Engineer: The target is a bacterial Activator of Hsp90 ATPase 1 family protein, possibly a single domain of it: MNLDQFKPKTVYVTYIAATPEKVWHALTTGDVTKQFFFGRRVEIELQPGGTFRFWQPDGTLDVEGKVIVCDSPRKLAVTWRVMCHEEMRKLPECLVTYQIDDLGKVVRLTMTEAHQIELPEKMLEGGRRGWPVILNNLKTLLETGSPLPPFDFMSEAKPALDEMKEAARKLTSDV

The starting minibinder has 63 residues: MLSEEQYESLFSFAIRELRRIARGEDPPTDFPAIVNFFYYAQYFAEQGSPKTREEFREVAKEL

Here is the predicted structure of the unmutated complex.
Amino acid sequence: MNLDQFKPKTVYVTYIAATPEKVWHALTTGDVTKQFFFGRRVEIELQPGGTFRFWQPDGTLDVEGKVIVCDSPRKLAVTWRVMCHEEMRKLPECLVTYQIDDLGKVVRLTMTEAHQIELPEKMLEGGRRGWPVILNNLKTLLETGSPLPPFDFMSEAKPALDEMKEAARKLTSDV
Amino acid sequence: MLSEEQYESLFSFAIRELRRIARGEDPPTDFPAIVNFFYYAQYFAEQGSPKTREEFREVAKEL
């Protein structure tokens, strides 16, 4: 694997009133990830070269990868391949990095998703809209004991649906 | 750059999932998946054959 080819495409910074150890535990424990990561449970061997998996709520494999960096409680980096669909399995994996910086009573958590090929911007939009929900769920969970209250995902997706419908109308004109 | 085979595969995937949404058969369980289906279908239809564009227009009407 050539790590130099991974180029950051999505970067989020979140400040959490928690210890680095609690943030690390939440990111690496399946019973905790299911509370903030869309019901997915992580399964991870916490060493470089260890396996990394996310399991969907129905028990099927969502994501598979390898641990690249495991510097508890400061830094975790994993390769990331979507496995739940045959079509997605054919895409090159990305690299997800969590950097946990201890500011005393606050942690600065930096999440980076990096890709090794040029992807169309539209193919990155799912992650760009999903990661903020995940990270705010994590923050709210650690600060209050519960994740964010549920909200209507279809209502949040409506701008993308409207854009798709407009594009469908336009394709009849010149092709 | 994606290959022609990858285009066709990802388009078929997106259309399949969008039809499930339109029919209420398998409602999406998370936000990123919903957004991905919309954008993948659009992006790949713009690169696709007349048949591919016809399928995309059909699904958009169903939603």

Where does it sit?

Analyst: The binder's first helix lies against target His85, Glu87 and Met88. Its second runs between the target's Lys122 to Gly130 and Phe153 to Ala167 stretches, and its third meets target Met164 to Thr172. The structures are computed, as is every verdict on whether a swap helps, hurts or leaves binding alone; nothing is measured.

Engineer: What does F38I/Y39N, in the second helix, do?

Analyst: It is predicted to strengthen binding, and this design becomes the parent, the one that new swaps build on. Binder Ile38 keeps the phenylalanine's contacts with target Ala160, Leu161 and Met164 but not Ala157. Binder Tyr39 hydrogen-bonds to target Arg129 and Glu163, whereas Asn39 bonds to target Glu125 and the Lys122 backbone. The swaps arrive together, so neither can take the credit.

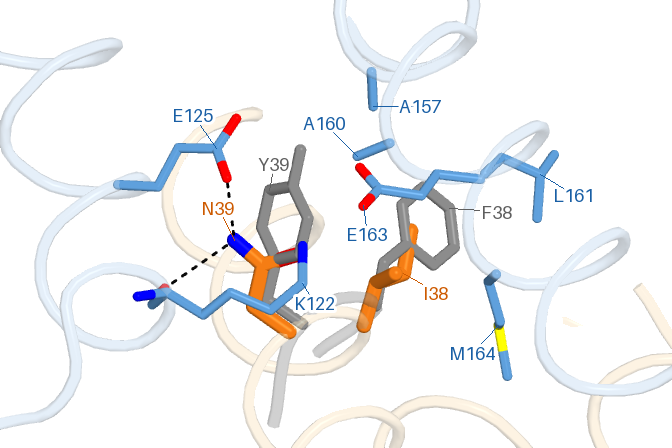
F38I/Y39N, with old side chains in gray, new ones in orange and target residues, including Lys122, Glu125 and Met164, in blue. In every panel, a dashed line is a polar contact in that particular model; only those that persist from model to model count as bonds in the text.

Engineer: And Q42R/F56Y, across the second and third helices?

Analyst: That scores below the parent. Binder Arg42 keeps the glutamine's contact with target Ala167 and adds a salt bridge to Glu163, but sits near the target's positive Lys122. Binder Tyr56 retains the ring's packing and hydrogen-bonds to the backbone of target Met164. Charge repulsion or the cost of burying a hydroxyl may outweigh the new bonds.

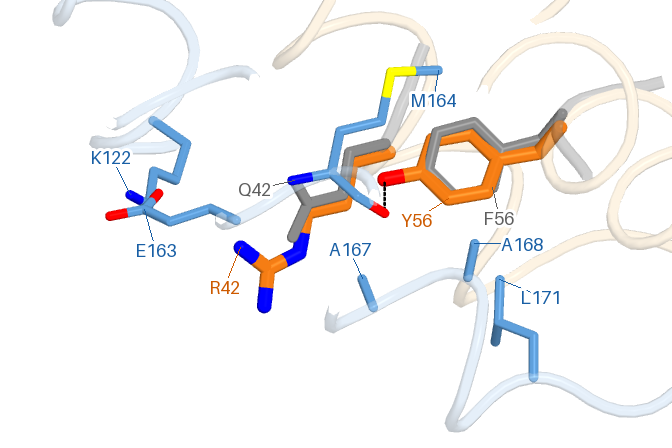
Q42R/F56Y with target Lys122, Glu163, Met164 and Leu171.

Engineer: What about Q42M alone?

Analyst: It is predicted to be tolerated, with no clear gain, so the parent stays. Methionine touches target Ala167 as glutamine does, and also reaches Glu163. A nonpolar chain against a charged residue probably offers little.

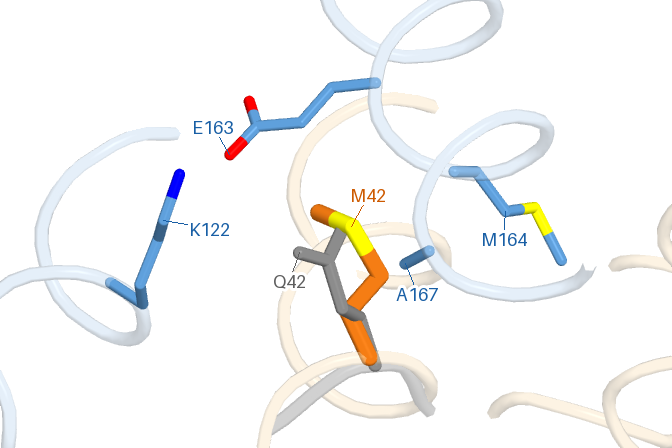
Q42M beside target Glu163 and Ala167.

Engineer: How does R53D fare in the third helix?

Analyst: It is a large predicted loss. Both side chains touch target Leu171, so the contacts do not explain it. Reversing the charge might disturb the electrostatics or the binder's own helix, where aspartate is generally a poor fit.

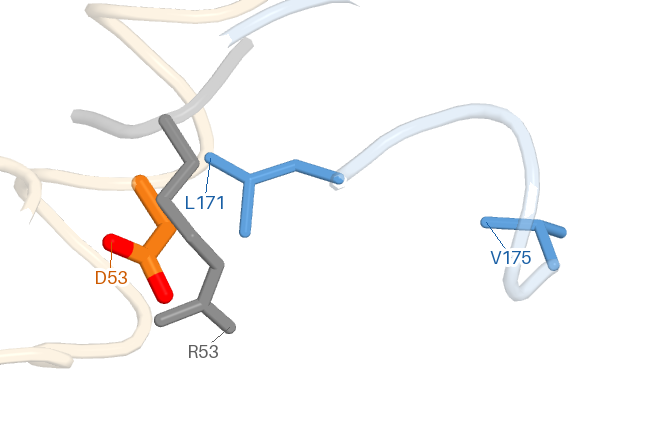
R53D near target Leu171 and Val175.

Engineer: And F56I, a turn along that helix?

Analyst: It comes out behind in the prediction. Binder Phe56 lies across target Met164, Ala167, Ala168 and Leu171, while isoleucine makes no lasting contact. This nonpolar patch seems to need the ring's reach.

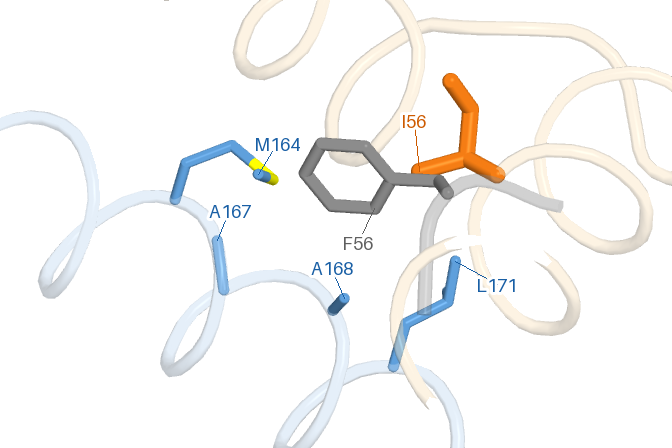
F56I with target Met164, Ala167, Ala168 and Leu171.

Engineer: What happens with D30M, in the loop before the second helix?

Analyst: It is predicted to weaken binding. Methionine still rests against the target's Phe38, but the aspartate's salt bridge to target Arg40 disappears. Packing alone apparently cannot replace that charge pairing.

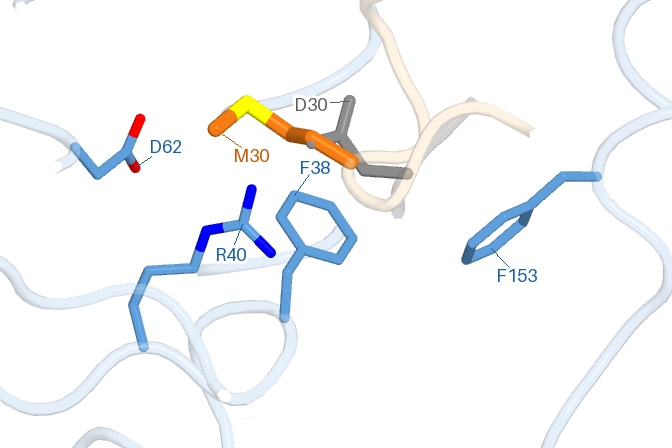
D30M near target Phe38, Arg40 and Phe153.

Engineer: How about Y7V/E17A in the first helix?

Analyst: The pair scores below the parent. Binder Tyr7 leans on target Pro120 and binder Glu17 grazes target His85, and neither smaller replacement stays in contact. Aromatic rings pack well on proline, so that loss may matter, though the two swaps cannot be separated.

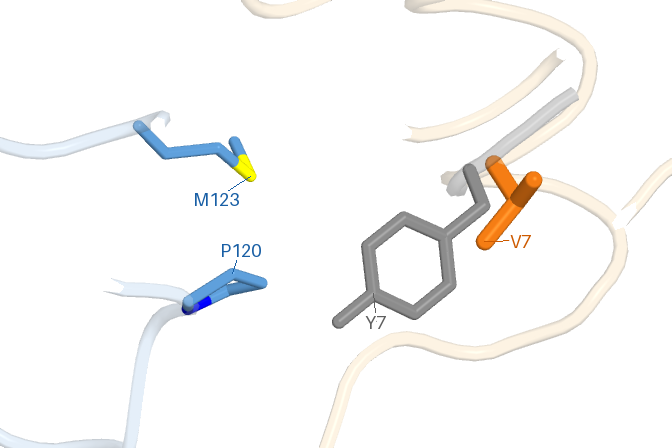
Y7V with target Pro120 and Met123.

Engineer: What does N39Q do in the second helix?

Analyst: It is predicted to be damaging. Binder Asn39 hydrogen-bonds to target Glu125 and the backbone of Lys122. Glutamine touches both and still bonds to that lysine, but loses the backbone and glutamate bonds. The extra methylene probably carries the amide out of position.

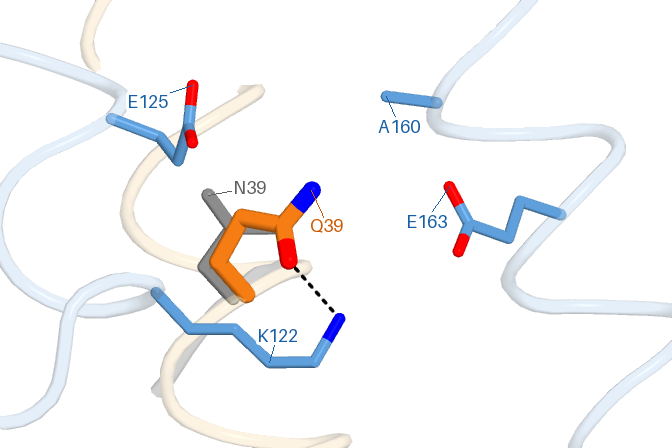
N39Q beside target Lys122 and Glu125.

Engineer: And A60M, in the third helix?

Analyst: It falls far behind in the prediction. Binder Ala60 sits against target Met164, and with methionine there the complex has no reliable modelled arrangement, so new contacts cannot be read. Crowding is a plausible cause.

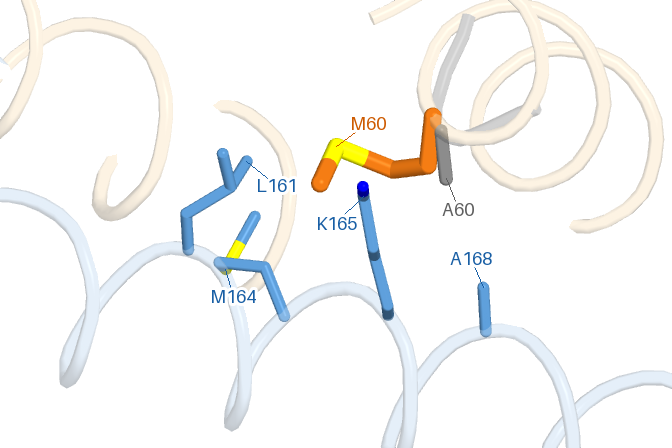
A60M with target Leu161, Met164, Lys165 and Ala168.

Engineer: What about L2F/E46D, in the opening loop and second helix?

Analyst: That is a predicted loss. Binder Leu2 nestles among target Leu91, Ile117, Leu119 and Met123, and phenylalanine keeps all but Ile117. Shortening binder Glu46 to aspartate removes its contact with target Leu171. Either a poorer fit for the flat ring or the shorter acid could be responsible.

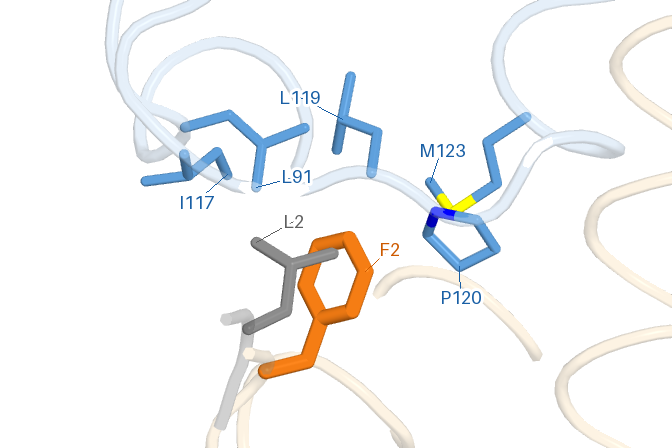
L2F among target Leu91, Ile117, Leu119 and Met123.

Engineer: How does V35I fare in the second helix?

Analyst: It scores level with the parent and is not kept. Both side chains touch target Glu125, Gly126, Arg129, Ala157 and Ala160. There appears to be room for an extra carbon, but nothing new for it to reach.

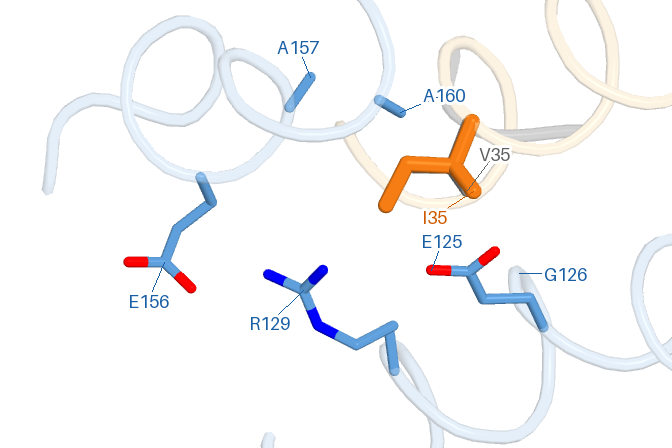
V35I with target Glu125, Gly126, Arg129, Ala157 and Ala160.

Engineer: And D30K, back in the loop?

Analyst: It scores below the parent. Lysine keeps the contact with target Phe38 but cannot form aspartate's salt bridge to target Arg40. Since both neutral and positive replacements lose ground, the negative charge is likely what suits this position.

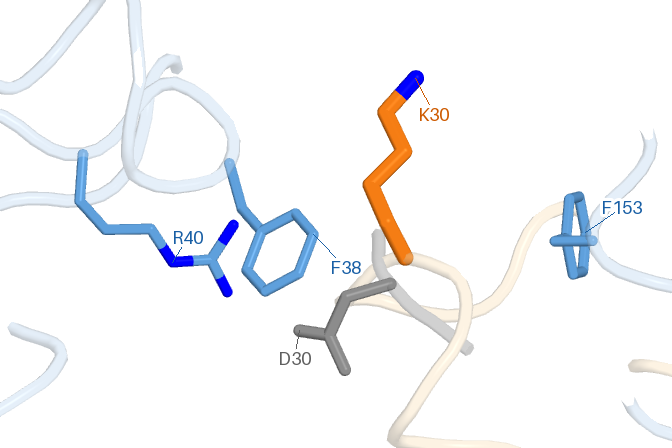
D30K near target Phe38, Arg40 and Phe153.

Engineer: What does F13L/R16Q do in the first helix?

Analyst: It is predicted to be tolerated, about even with the parent, which stays. Binder Leu13 covers target His85, Glu87 and Met88 as phenylalanine does, while binder Gln16 gives up the arginine's salt bridge to target Glu87. Both swaps could be neutral, or they could cancel.

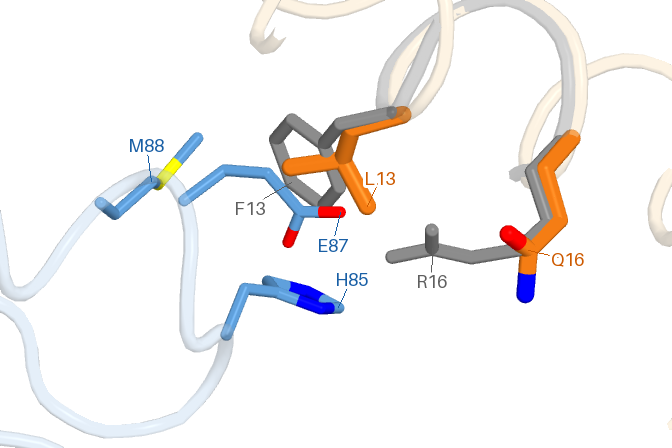
F13L/R16Q beside target His85, Glu87 and Met88.

Engineer: How about S9Y/E46S, across the first and second helices?

Analyst: It is predicted to weaken binding sharply. Binder Ser9 only brushes target Glu87, whereas tyrosine lies against Glu87 and Lys90. Binder Ser46 loses the glutamate's contact with target Leu171. Both designs that shorten binder Glu46 fall behind, which hints that it matters, but each carries another swap.

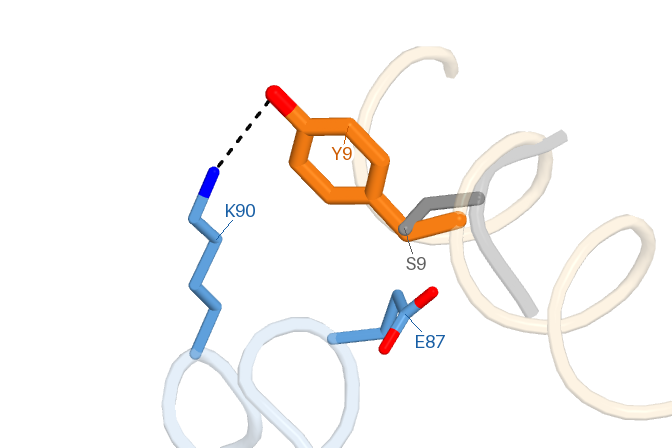
S9Y with target Glu87 and Lys90.

Engineer: And V35N, in the second helix?

Analyst: It comes out behind in the prediction. Asparagine retains only target Arg129, dropping valine's contacts with Glu125, Gly126, Ala157 and Ala160. With isoleucine tolerated, this spot between target helices seems to prefer a branched nonpolar side chain.

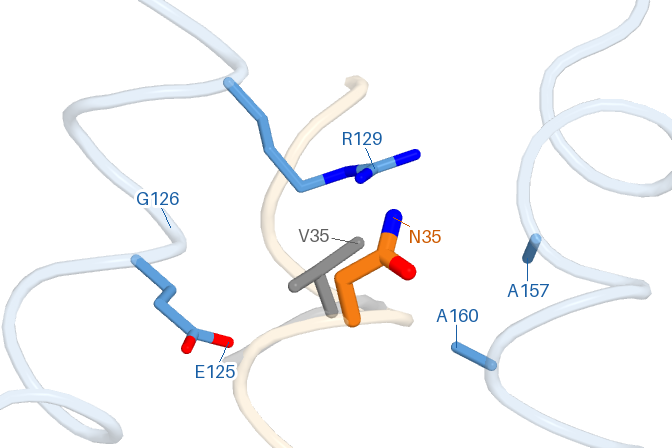
V35N with target Glu125, Gly126, Arg129, Ala157 and Ala160.

Engineer: What happens with L63D, at the binder's C-terminus?

Analyst: It is predicted to be severely damaging. Leucine rests on target Leu161 and Met164, and aspartate leaves both for a salt bridge with target Lys165. An ion pair that is probably exposed to water seems a poor trade for hydrophobic packing.

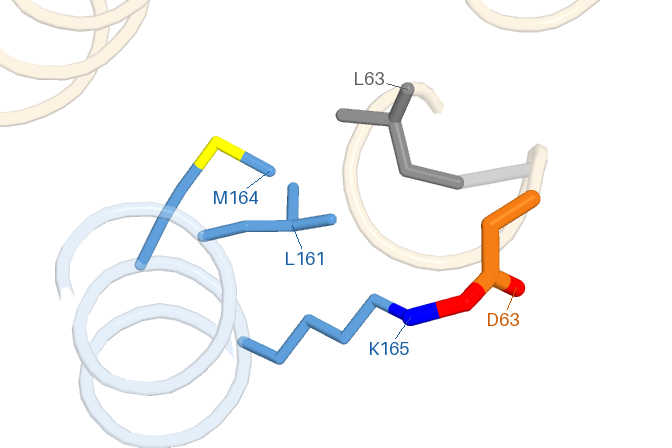
L63D near target Leu161, Met164 and Lys165.

Engineer: What about F13L by itself?

Analyst: It scores above the parent and takes its place. Leucine meets the same target His85, Glu87 and Met88 as phenylalanine, so its own contacts do not explain the gain. The smaller side chain may let the first helix settle, as binder Gln6, Tyr7 and Glu17 now pack against target Leu91, Met123 and His85, respectively. The result also suggests that R16Q cancels this benefit in the paired design, perhaps through the lost salt bridge.

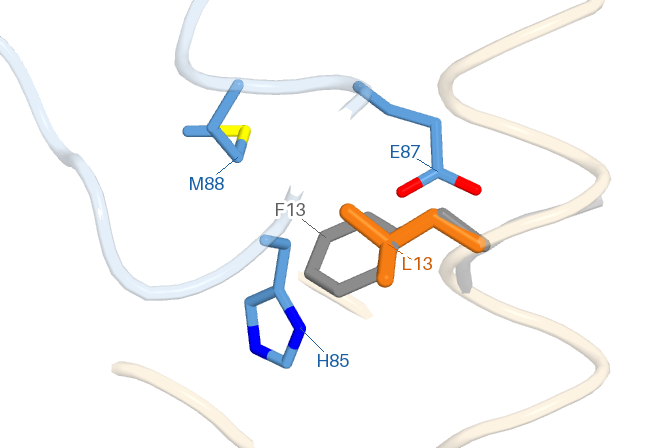
F13L beside target His85, Glu87 and Met88.

Engineer: And I38A, in the second helix?

Analyst: It is predicted to be advantageous and is carried forward. Alanine keeps isoleucine's contacts with target Ala160 and Met164 but releases Leu161, which binder Ile34 picks up. Binder Leu2 gains contact with target Met123, while others lapse, including binder Ala60 with target Met164. Less bulk may let the helices seat better, though the contacts alone do not settle it.

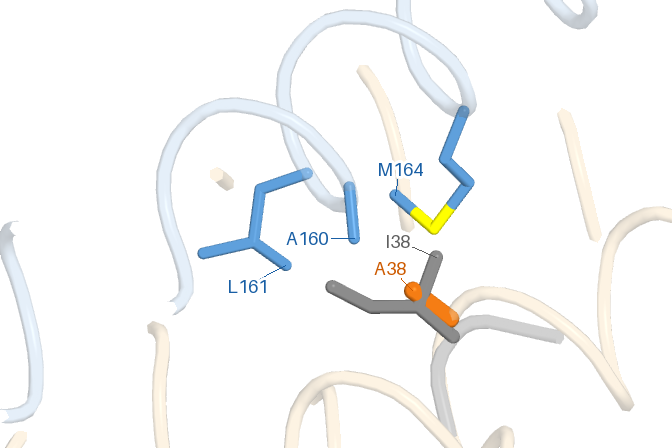
I38A with target Ala160, Leu161 and Met164.

Engineer: Which design is best overall?

Analyst: The one carrying F13L/F38A/Y39N relative to the start. It comes out far ahead of the starting design in the prediction, with a confidently modelled interface: MLSEEQYESLFSLAIRELRRIARGEDPPTDFPAIVNFANYAQYFAEQGSPKTREEFREVAKEL

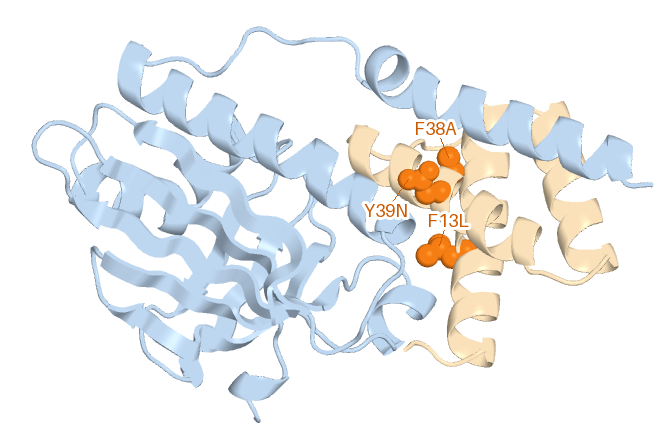
The final complex, with the target in pale blue, the binder in pale orange and the F13L/F38A/Y39N side chains as orange spheres.

Engineer: So what does this target want from a binder?

Analyst: The predictions favor nonpolar cover along the target helix from Ala157 to Leu171, sized to each position. On the binder that means a phenylalanine ring at 56, leucine at 63, valine or isoleucine at 35, and small alanines at 38 and 60. Against target His85 to Met88, they prefer leucine to phenylalanine at binder position 13.

They also favor well-placed polar groups: binder Asp30 facing target Arg40, binder Asn39 bonding to target Glu125 and the Lys122 backbone, and probably binder Arg16 facing target Glu87. Binder Arg53 is strongly preferred to aspartate, for unclear reasons. Binder Leu2, Tyr7, Ser9 and Glu46 look worth keeping, although that evidence comes only from paired swaps.

On the binder, the predictions argue against bulk at 60, a longer amide at 39, removing the acid at 30, and polar replacements at 35 or 63, even when a new salt bridge comes with the change.